# Editing an antibody Fv against an effector-associated domain-containing protein

The target is an effector-associated domain-containing protein from Methylobacterium frigidaeris.

Target sequence: MGPSEPGTPHGRPSPDPVVILADLFPGGPSVTGIWERAGGDPSRLDASGDGNAQWRAALGKFRRGGGGANITAESLFAVVRDEYPKYSDLPALERALASLSPR

Starting Fv, with heavy chain (HC) and light chain (LC) each numbered sequentially: VH: QVQLVQSGGGLVQPGGSLRVSCAASGFKIRWYTMDWVRQAPGKGFEWVGRSKPEYRGGTTEYAASVRGRFTISRHTSEDLLYLELNTVKTEDTAVYFCARAITDKKGPSVPRFIPAIWGQGTMVTVSS VL: DIQMTQSPSSVSASVGDRVIITCRASQGIYTNVAWYQQKPGRAPRLLIYDADYLQSGVPSRFSGRGSGTEFTLTINSLQPEDFATYYCQQYDSLPLTFGGGTKVEIK

The two are predicted to dock like this:
Amino acid sequence: MGPSEPGTPHGRPSPDPVVILADLFPGGPSVTGIWERAGGDPSRLDASGDGNAQWRAALGKFRRGGGGANITAESLFAVVRDEYPKYSDLPALERALASLSPR
Amino acid sequence: QVQLVQSGGGLVQPGGSLRVSCAASGFKIRWYTMDWVRQAPGKGFEWVGRSKPEYRGGTTEYAASVRGRFTISRHTSEDLLYLELNTVKTEDTAVYFCARAITDKKGPSVPRFIPAIWGQGTMVTVSS
Amino acid sequence: DIQMTQSPSSVSASVGDRVIITCRASQGIYTNVAWYQQKPGRAPRLLIYDADYLQSGVPSRFSGRGSGTEFTLTINSLQPEDFATYYCQQYDSLPLTFGGGTKVEIK
Repeated sequence: MGPSEPGTPHGRPSPDPVVILADLFPGGPSVTGIWERAGGDPSRLDASGDGNAQWRAALGKFRRGGGGANITAESLFAVVRDEYPKYSDLPALERALASLSPR
Repeated sequence: QVQLVQSGGGLVQPGGSLRVSCAASGFKIRWYTMDWVRQAPGKGFEWVGRSKPEYRGGTTEYAASVRGRFTISRHTSEDLLYLELNTVKTEDTAVYFCARAITDKKGPSVPRFIPAIWGQGTMVTVSS
Repeated sequence: DIQMTQSPSSVSASVGDRVIITCRASQGIYTNVAWYQQKPGRAPRLLIYDADYLQSGVPSRFSGRGSGTEFTLTINSLQPEDFATYYCQQYDSLPLTFGGGTKVEIK
């Protein structure tokens, strides 16, 4: 993502959740099991590209309500927190994932 | 609920072999780093070994005191972790714990792992 | 191997007392230390890792601090359920190594 967009509200921009998720789970959402553990359907994921590309594609589907019937921003965050309970950017990840959820 | 239930163990003669098992409930071991740690009667703890999941390289590490004699393995589809003790010595007498590790990653550094969720322990007694 | 030297080996205290347990590493381990509580016949319970990070479900009367080679576990306002043996453990490098333990007894 480039520099801050014009019109950003008077708060800090949320970090790109793809950057965080690919750092913590460099194999992508399918191989690391994170999507399935969060209630998503790994058969709906694009397995092409590296972990970064796979996370980008998965979160794109997530934003549009795809990825499986039971995956939510809350469930995905909970799985990440279970794996990395003290990771310093967890609050930022939580906010970023919530902003993607259509629900 | 996440838990580890252990089985196996018991009495074995020096030079013999036995297997301790660790069954995961409420999670899939394929996604987690697992440790074995032992505690001799009335003593503190000694780390025995670590098995990393396949997506983290699938490696297994052992304490020097057991390397070449003990083997950690997984039956991943059944969510079982094993410790096989071979060529046992009296100093191997201990309660053996399996544990699921949590991950401590500080920015770009390599992740470190901490035994966090422990099984109830299995007593192994090596005696003539 | 990194040696963890823990003191005291035991302490007697009353309910409500502040108890401080110290652990020293034989070399610098940054903040890569964990603290465990173990009651007789049971598995250890992880209380703290990364020197000061409290595990979920652990009462806030437990706290940790330190970096480098010197670390402390503090129990503020000791409760009857806190009598147990406490262990520090470094996880900076393998093999994982533990302190010798501190038995906390209620007077």

All structures and binding effects described here are predicted by computation, and none has been measured in a laboratory.

## Variant 1: HC Y32→R

HC Y32→R, in CDR-H1, leaves the binder's predicted hold on the target tighter than that of the starting Fv. The tyrosine hydrogen-bonds to target R37 and D82 and rests against R37. The arginine instead forms a salt bridge with target D82 and lies against E83, so a positive charge probably suits this acidic stretch of helix.

Elsewhere, HC Y55, T103 and K105 gain packing against target F25, E83 and D23, respectively, while HC W31 loses touch with target V31. This variant becomes the parent sequence, the best design so far and the basis for further edits.

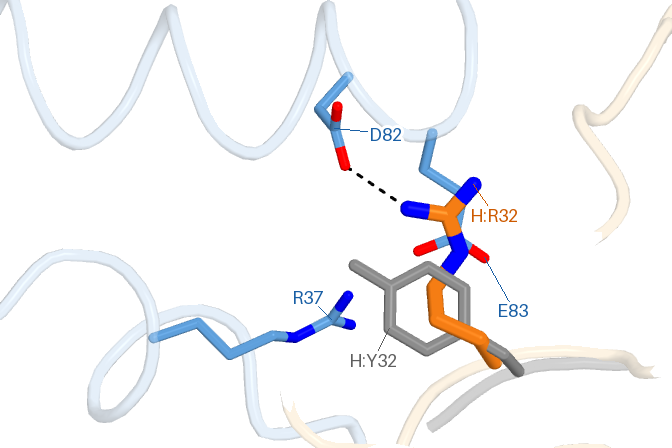
HC Y32→R, with the old side chain in gray, the new one in orange, and target R37, D82 and E83 in blue. Dashes in these pictures mark polar contacts in a single prediction; only those that persist from model to model count as bonds in the text.

## Variant 2: HC T103→A

The variant carrying HC T103→A, in CDR-H3, is predicted to outperform the parent sequence by a wide margin. Alanine keeps the backbone-to-backbone hydrogen bond with target E83 and the contact with target Y84. It gives up threonine's packing on E83 and its side-chain hydrogen bond to that residue's backbone, while HC R32 gains a hydrogen bond to the backbone of target D82.

A smaller side chain may let the loop settle more comfortably, which can be worth more than a hydrogen bond. The edit is carried forward.

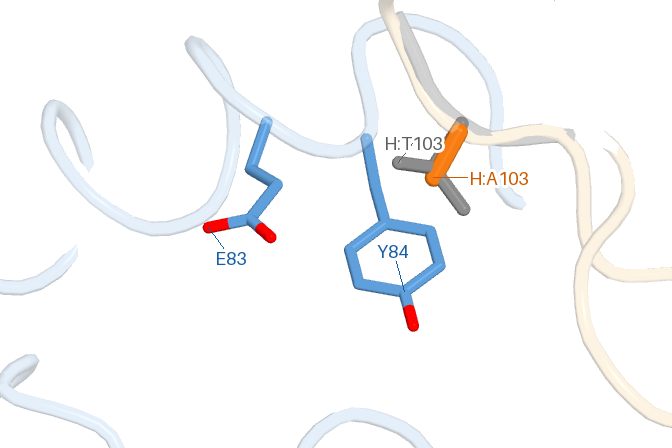
HC T103→A beside target E83 and Y84.

## Variant 3: HC A103→L

Under HC A103→L, the computed affinity drops sharply. Alanine sits against target Y84 with its backbone bonded to target E83, but the leucine variant cannot be placed reliably on the target, so its contacts are unknown. Where two backbones come this close, there is probably little room for a bulky side chain. Alanine stays.

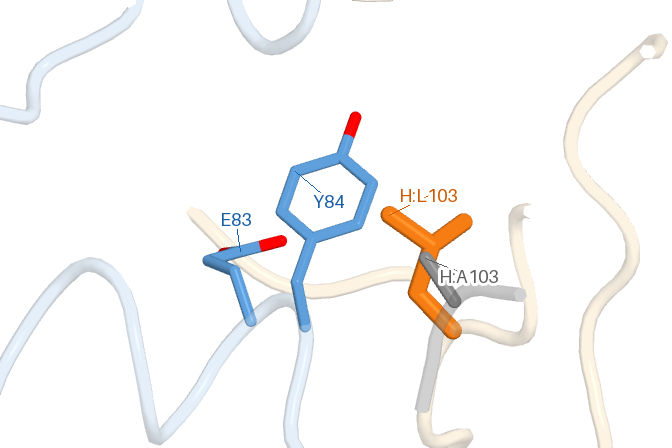
HC A103→L, shown with target E83 and Y84.

## Variant 4: HC Y55→Q

HC Y55→Q, in CDR-H2, leaves the modelled grip looser than that of the parent sequence. Tyrosine lies against target F25, V31 and T32 and hydrogen-bonds to target E83. Glutamine retains only the V31 and T32 contacts. It seems unable to replace a ring that offers both a broad nonpolar face and a polar tip, and the edit is dropped.

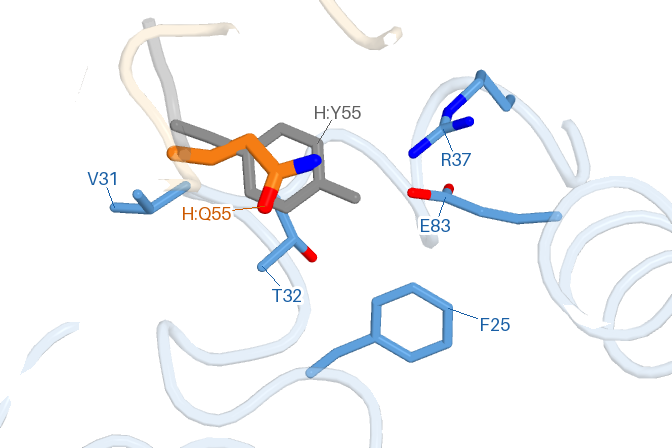
HC Y55→Q among target F25, V31, T32, R37 and E83.

## Variant 5: HC R32→E

With HC R32→E, the design falls far behind the parent sequence in the predictions. Arginine bonds to both the side chain and the backbone of target D82, whereas glutamate pairs with target R81 in a shifted binding pose. HC W31 loses its contact with target R37, and HC Y55 and R56 lose their bonds to target E83.

Repulsion from target D82 and E83 is a plausible cause, and the new salt bridge does not make up for the losses. Arginine is retained.

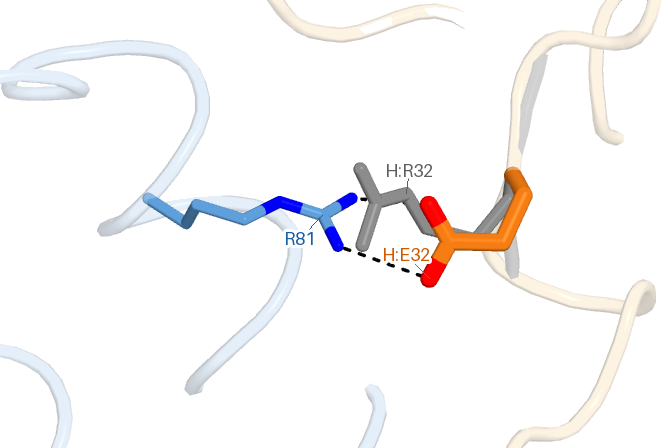
HC R32→E near target R81, with the old binder laid onto the new pose.

## Variant 6: HC I102→Y

Under HC I102→Y, in CDR-H3, the predicted affinity moves upward. Both side chains rest on target P85, in the loop following the acidic residues, and neighbouring HC A103 now also touches target E83. Aromatic rings often stack well on proline, so tyrosine may make more of the same contact. The edit joins HC R32 and A103 in the parent sequence.

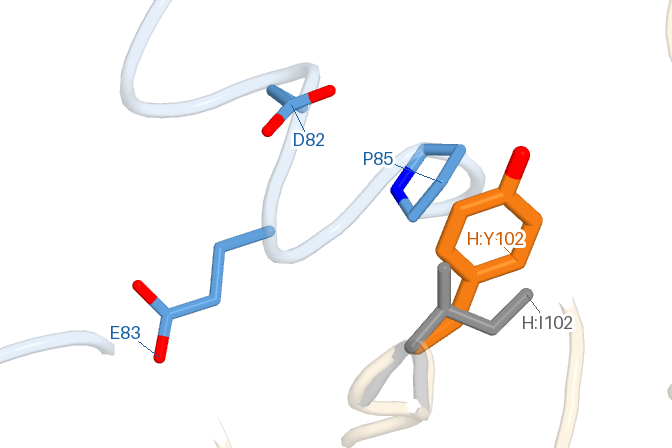
HC I102→Y beside target D82, E83 and P85.

## Variant 7: HC R32→Y

HC R32→Y, which restores the starting residue, leaves the computed hold much looser. Tyrosine again hydrogen-bonds to target R37 and D82, but cannot supply arginine's salt bridge. HC R100 picks up a hydrogen bond to the backbone of target D82, and HC Y55 loses contact with target F25. Neutral hydrogen bonds appear to be a poor exchange for arginine's interactions here, so the parent sequence is unchanged.

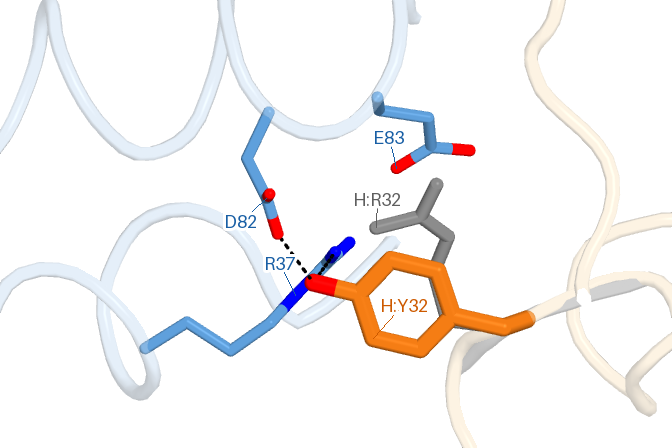
HC R32→Y with target R37, D82 and E83.

## Variant 8: HC Y55→E

The HC Y55→E variant is predicted to underperform the parent sequence badly. Glutamate still touches target V31 and T32, but lacks tyrosine's contact with target F25 and its hydrogen bond to E83. It also brings a negative charge close to target E83, which may explain why the penalty is larger than the earlier one for neutral glutamine. Tyrosine stays.

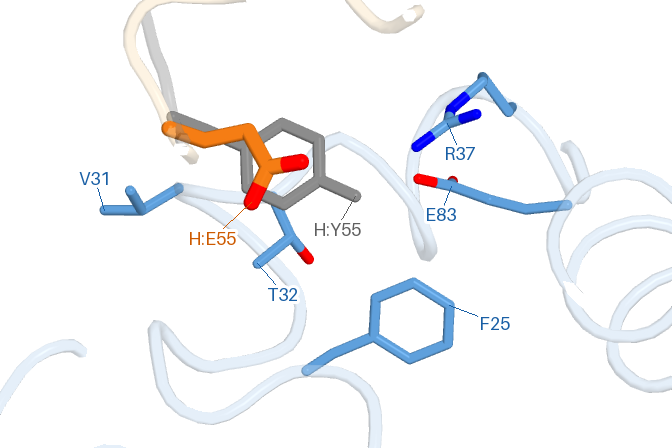
HC Y55→E among target F25, V31, T32, R37 and E83.

## Variant 9: HC Y55→Q alongside HC Y102

Under HC Y55→Q, now made in a parent sequence containing HC Y102, the expected affinity again moves downward. Of tyrosine's partners on the target, F25, V31, T32 and E83, glutamine keeps only T32. HC P111 also loses contact with target Y84. The same result in both backgrounds supports a preference for tyrosine, and the edit is set aside.

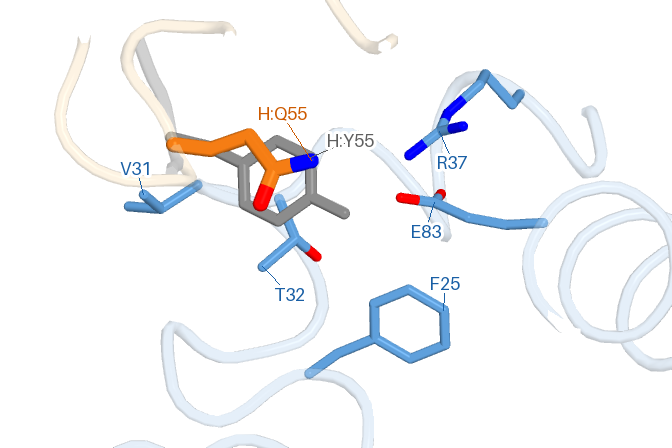
HC Y55→Q, shown with target F25, V31, T32, R37 and E83.

## Variant 10: HC Y102→A

HC Y102→A loosens the predicted hold relative to the parent sequence. Alanine still touches target P85, so the partner is the same. A methyl group presumably covers less of the proline than an aromatic ring does, and a contact can persist while contributing less. Tyrosine is kept.

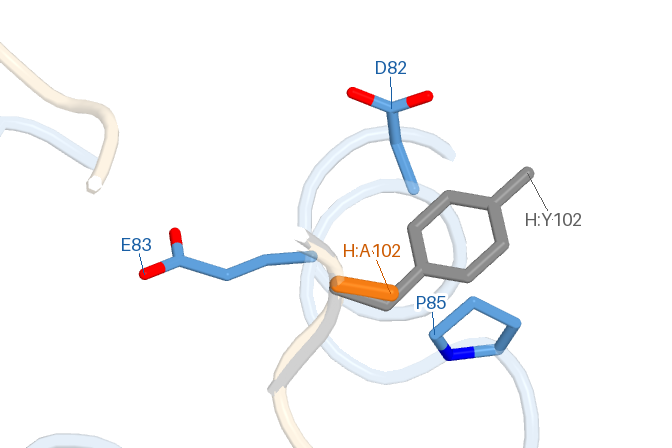
HC Y102→A beside target D82, E83 and P85.

## Variant 11: HC R56→K

With HC R56→K, in CDR-H2, the design's computed standing is far below that of the parent sequence. Lysine reproduces arginine's salt bridge with target E83 and its hydrogen bond to target Y84. Meanwhile HC K105 gains contact with target Y87, and HC R32 no longer sits near the like charge of target R37.

These contacts do not explain the loss. The geometry of arginine's flat, broad charged group may matter, and arginine stays.

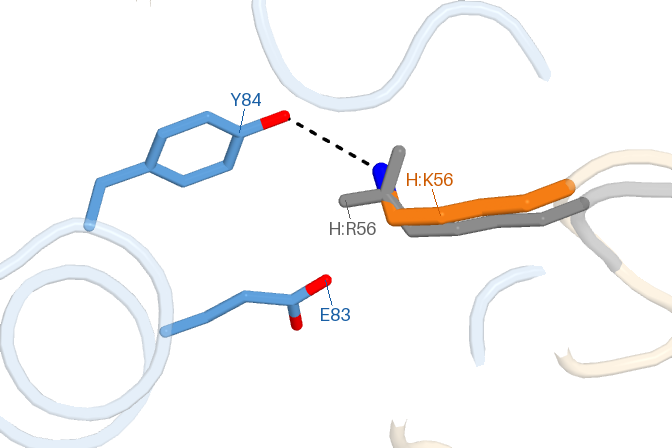
HC R56→K with target E83 and Y84.

## Variant 12: HC A103→Y

Under HC A103→Y, the modelled affinity falls steeply. Alanine fits against target E83 and Y84 while its backbone bonds to E83. The tyrosine variant, like the leucine one, yields no trustworthy arrangement of the complex. Taken with alanine's advantage over threonine, this suggests a strict size limit at the position. The edit is discarded.

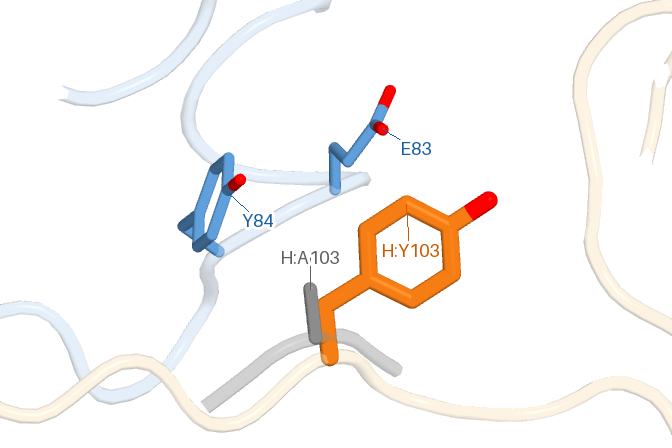
HC A103→Y, shown with target E83 and Y84.

## Variant 13: HC R100→K

HC R100→K, in CDR-H3, leaves the expected grip weaker than that of the parent sequence. Either residue forms a salt bridge with target D82, so the contacts offer no clear reason. Arginine's longer reach or its fit to a carboxylate could account for the difference. The parent sequence keeps HC R100.

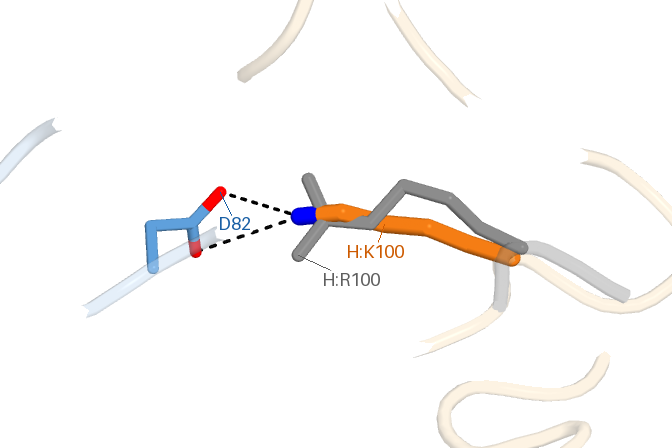
HC R100→K beside target D82.

## Variant 14: HC R32→T

The HC R32→T variant trails the parent sequence by a large predicted margin. Where arginine engages target D82 and E83, threonine makes no lasting contact with the target, probably because it is short and uncharged. The effect spreads: HC Y55, A103 and P111 lose their packing against target F25, E83 and Y84, respectively. The edit is not kept.

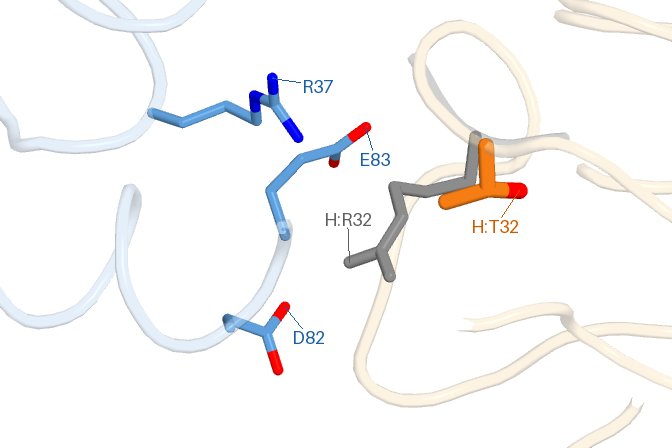
HC R32→T with target R37, D82 and E83.

## Variant 15: HC R32→K

Under HC R32→K, the predicted affinity moves far downward. Lysine forms salt bridges with target D82 and E83 and, like arginine, sits near target R37. It lacks arginine's hydrogen bond to the D82 backbone and its packing against E83. HC Y55 also loses its packing on target F25, as does HC A103 on target E83.

Positive charge alone therefore seems insufficient, with arginine's shape and hydrogen bonding likely to matter too. HC R32 remains.

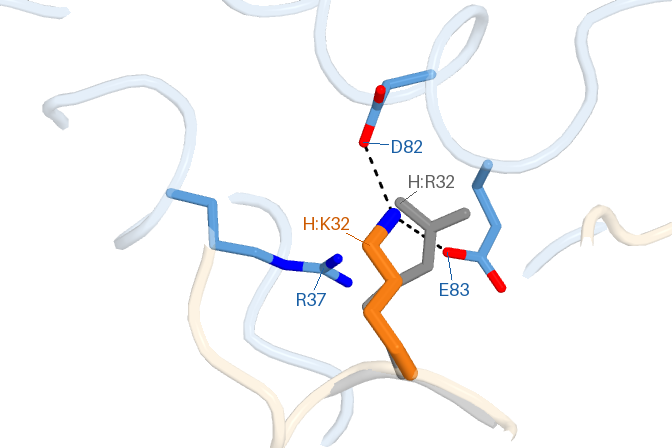
HC R32→K near target R37, D82 and E83.

## Variant 16: HC G107→T

HC G107→T, in CDR-H3, leaves the computed hold about as it was. Glycine only grazes target D23, whereas threonine rests against it and forms a hydrogen bond. HC K105 gains contact with target Y87, but HC P111 loses contact with target Y84. The gains and losses may cancel, and the parent sequence keeps glycine.

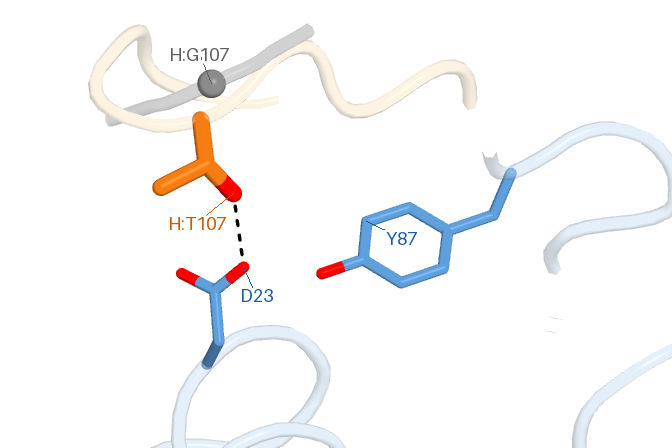
HC G107→T beside target D23 and Y87.

## Variant 17: HC Y102→N

The variant with HC Y102→N is expected to underperform the parent sequence. Asparagine keeps the contact with target P85, and HC R32 is no longer close to the positive charge of target R37. Neither observation accounts for the decline. As with alanine, the likely shortfall is the lack of a broad ring against the proline, and tyrosine stays.

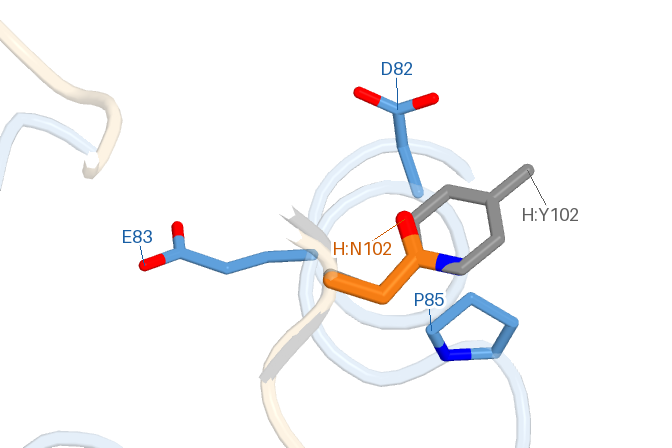
HC Y102→N with target D82, E83 and P85.

## The resulting design: HC Y32→R, I102→Y and T103→A

The best design overall is variant 6, which carries these three edits and is predicted to bind far better than the starting Fv. Its interface is modelled with confidence.

Final sequence: VH: QVQLVQSGGGLVQPGGSLRVSCAASGFKIRWRTMDWVRQAPGKGFEWVGRSKPEYRGGTTEYAASVRGRFTISRHTSEDLLYLELNTVKTEDTAVYFCARAYADKKGPSVPRFIPAIWGQGTMVTVSS VL: DIQMTQSPSSVSASVGDRVIITCRASQGIYTNVAWYQQKPGRAPRLLIYDADYLQSGVPSRFSGRGSGTEFTLTINSLQPEDFATYYCQQYDSLPLTFGGGTKVEIK

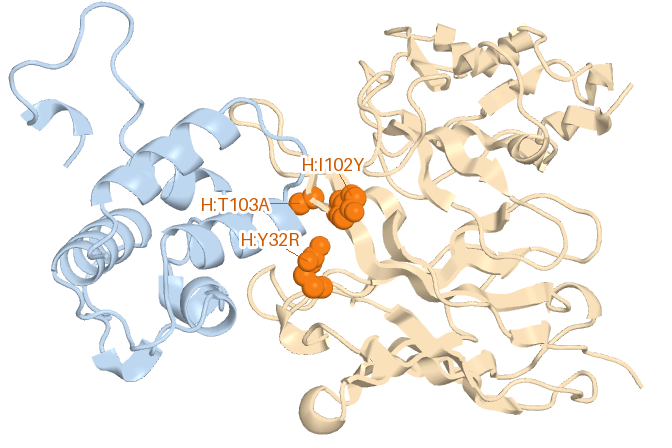
The whole final complex, with the target in pale blue, the binder in pale orange, and the side chains that differ from the start as orange spheres.

## What this target wants from a binder

The predictions favor arginines around the target's acidic D82 and E83. HC R32 and R100 pair with target D82, and HC R56 pairs with target E83. Lysine falls short at all three positions, especially HC 32 and 56, even though it keeps a salt bridge.

They also favor tyrosine at HC 55, where it spans target F25, V31 and T32 and bonds to E83, and at HC 102, where it rests on target P85. HC 103 does best with a small alanine, its backbone bonded to that of target E83.

Other contacts complete the modelled interface, although no variant tests them directly. HC W31 lies on target T32, G33 and R37, HC K105 pairs with target D23, and HC P111 touches target Y84. LC Y49, D50 and Y53 gather around target K86, with LC D50 supplying a salt bridge.

The predictions argue against glutamate at HC 32 or 55, bulk at HC 103, neutral replacements for HC R32, and smaller substitutes for the rings at HC 55 and 102. An added hydrogen bond from HC 107 to target D23 brings no clear predicted gain. Among the edits tried, the favored ones all adjust charge and fit along the target's stretch from D82 to P85.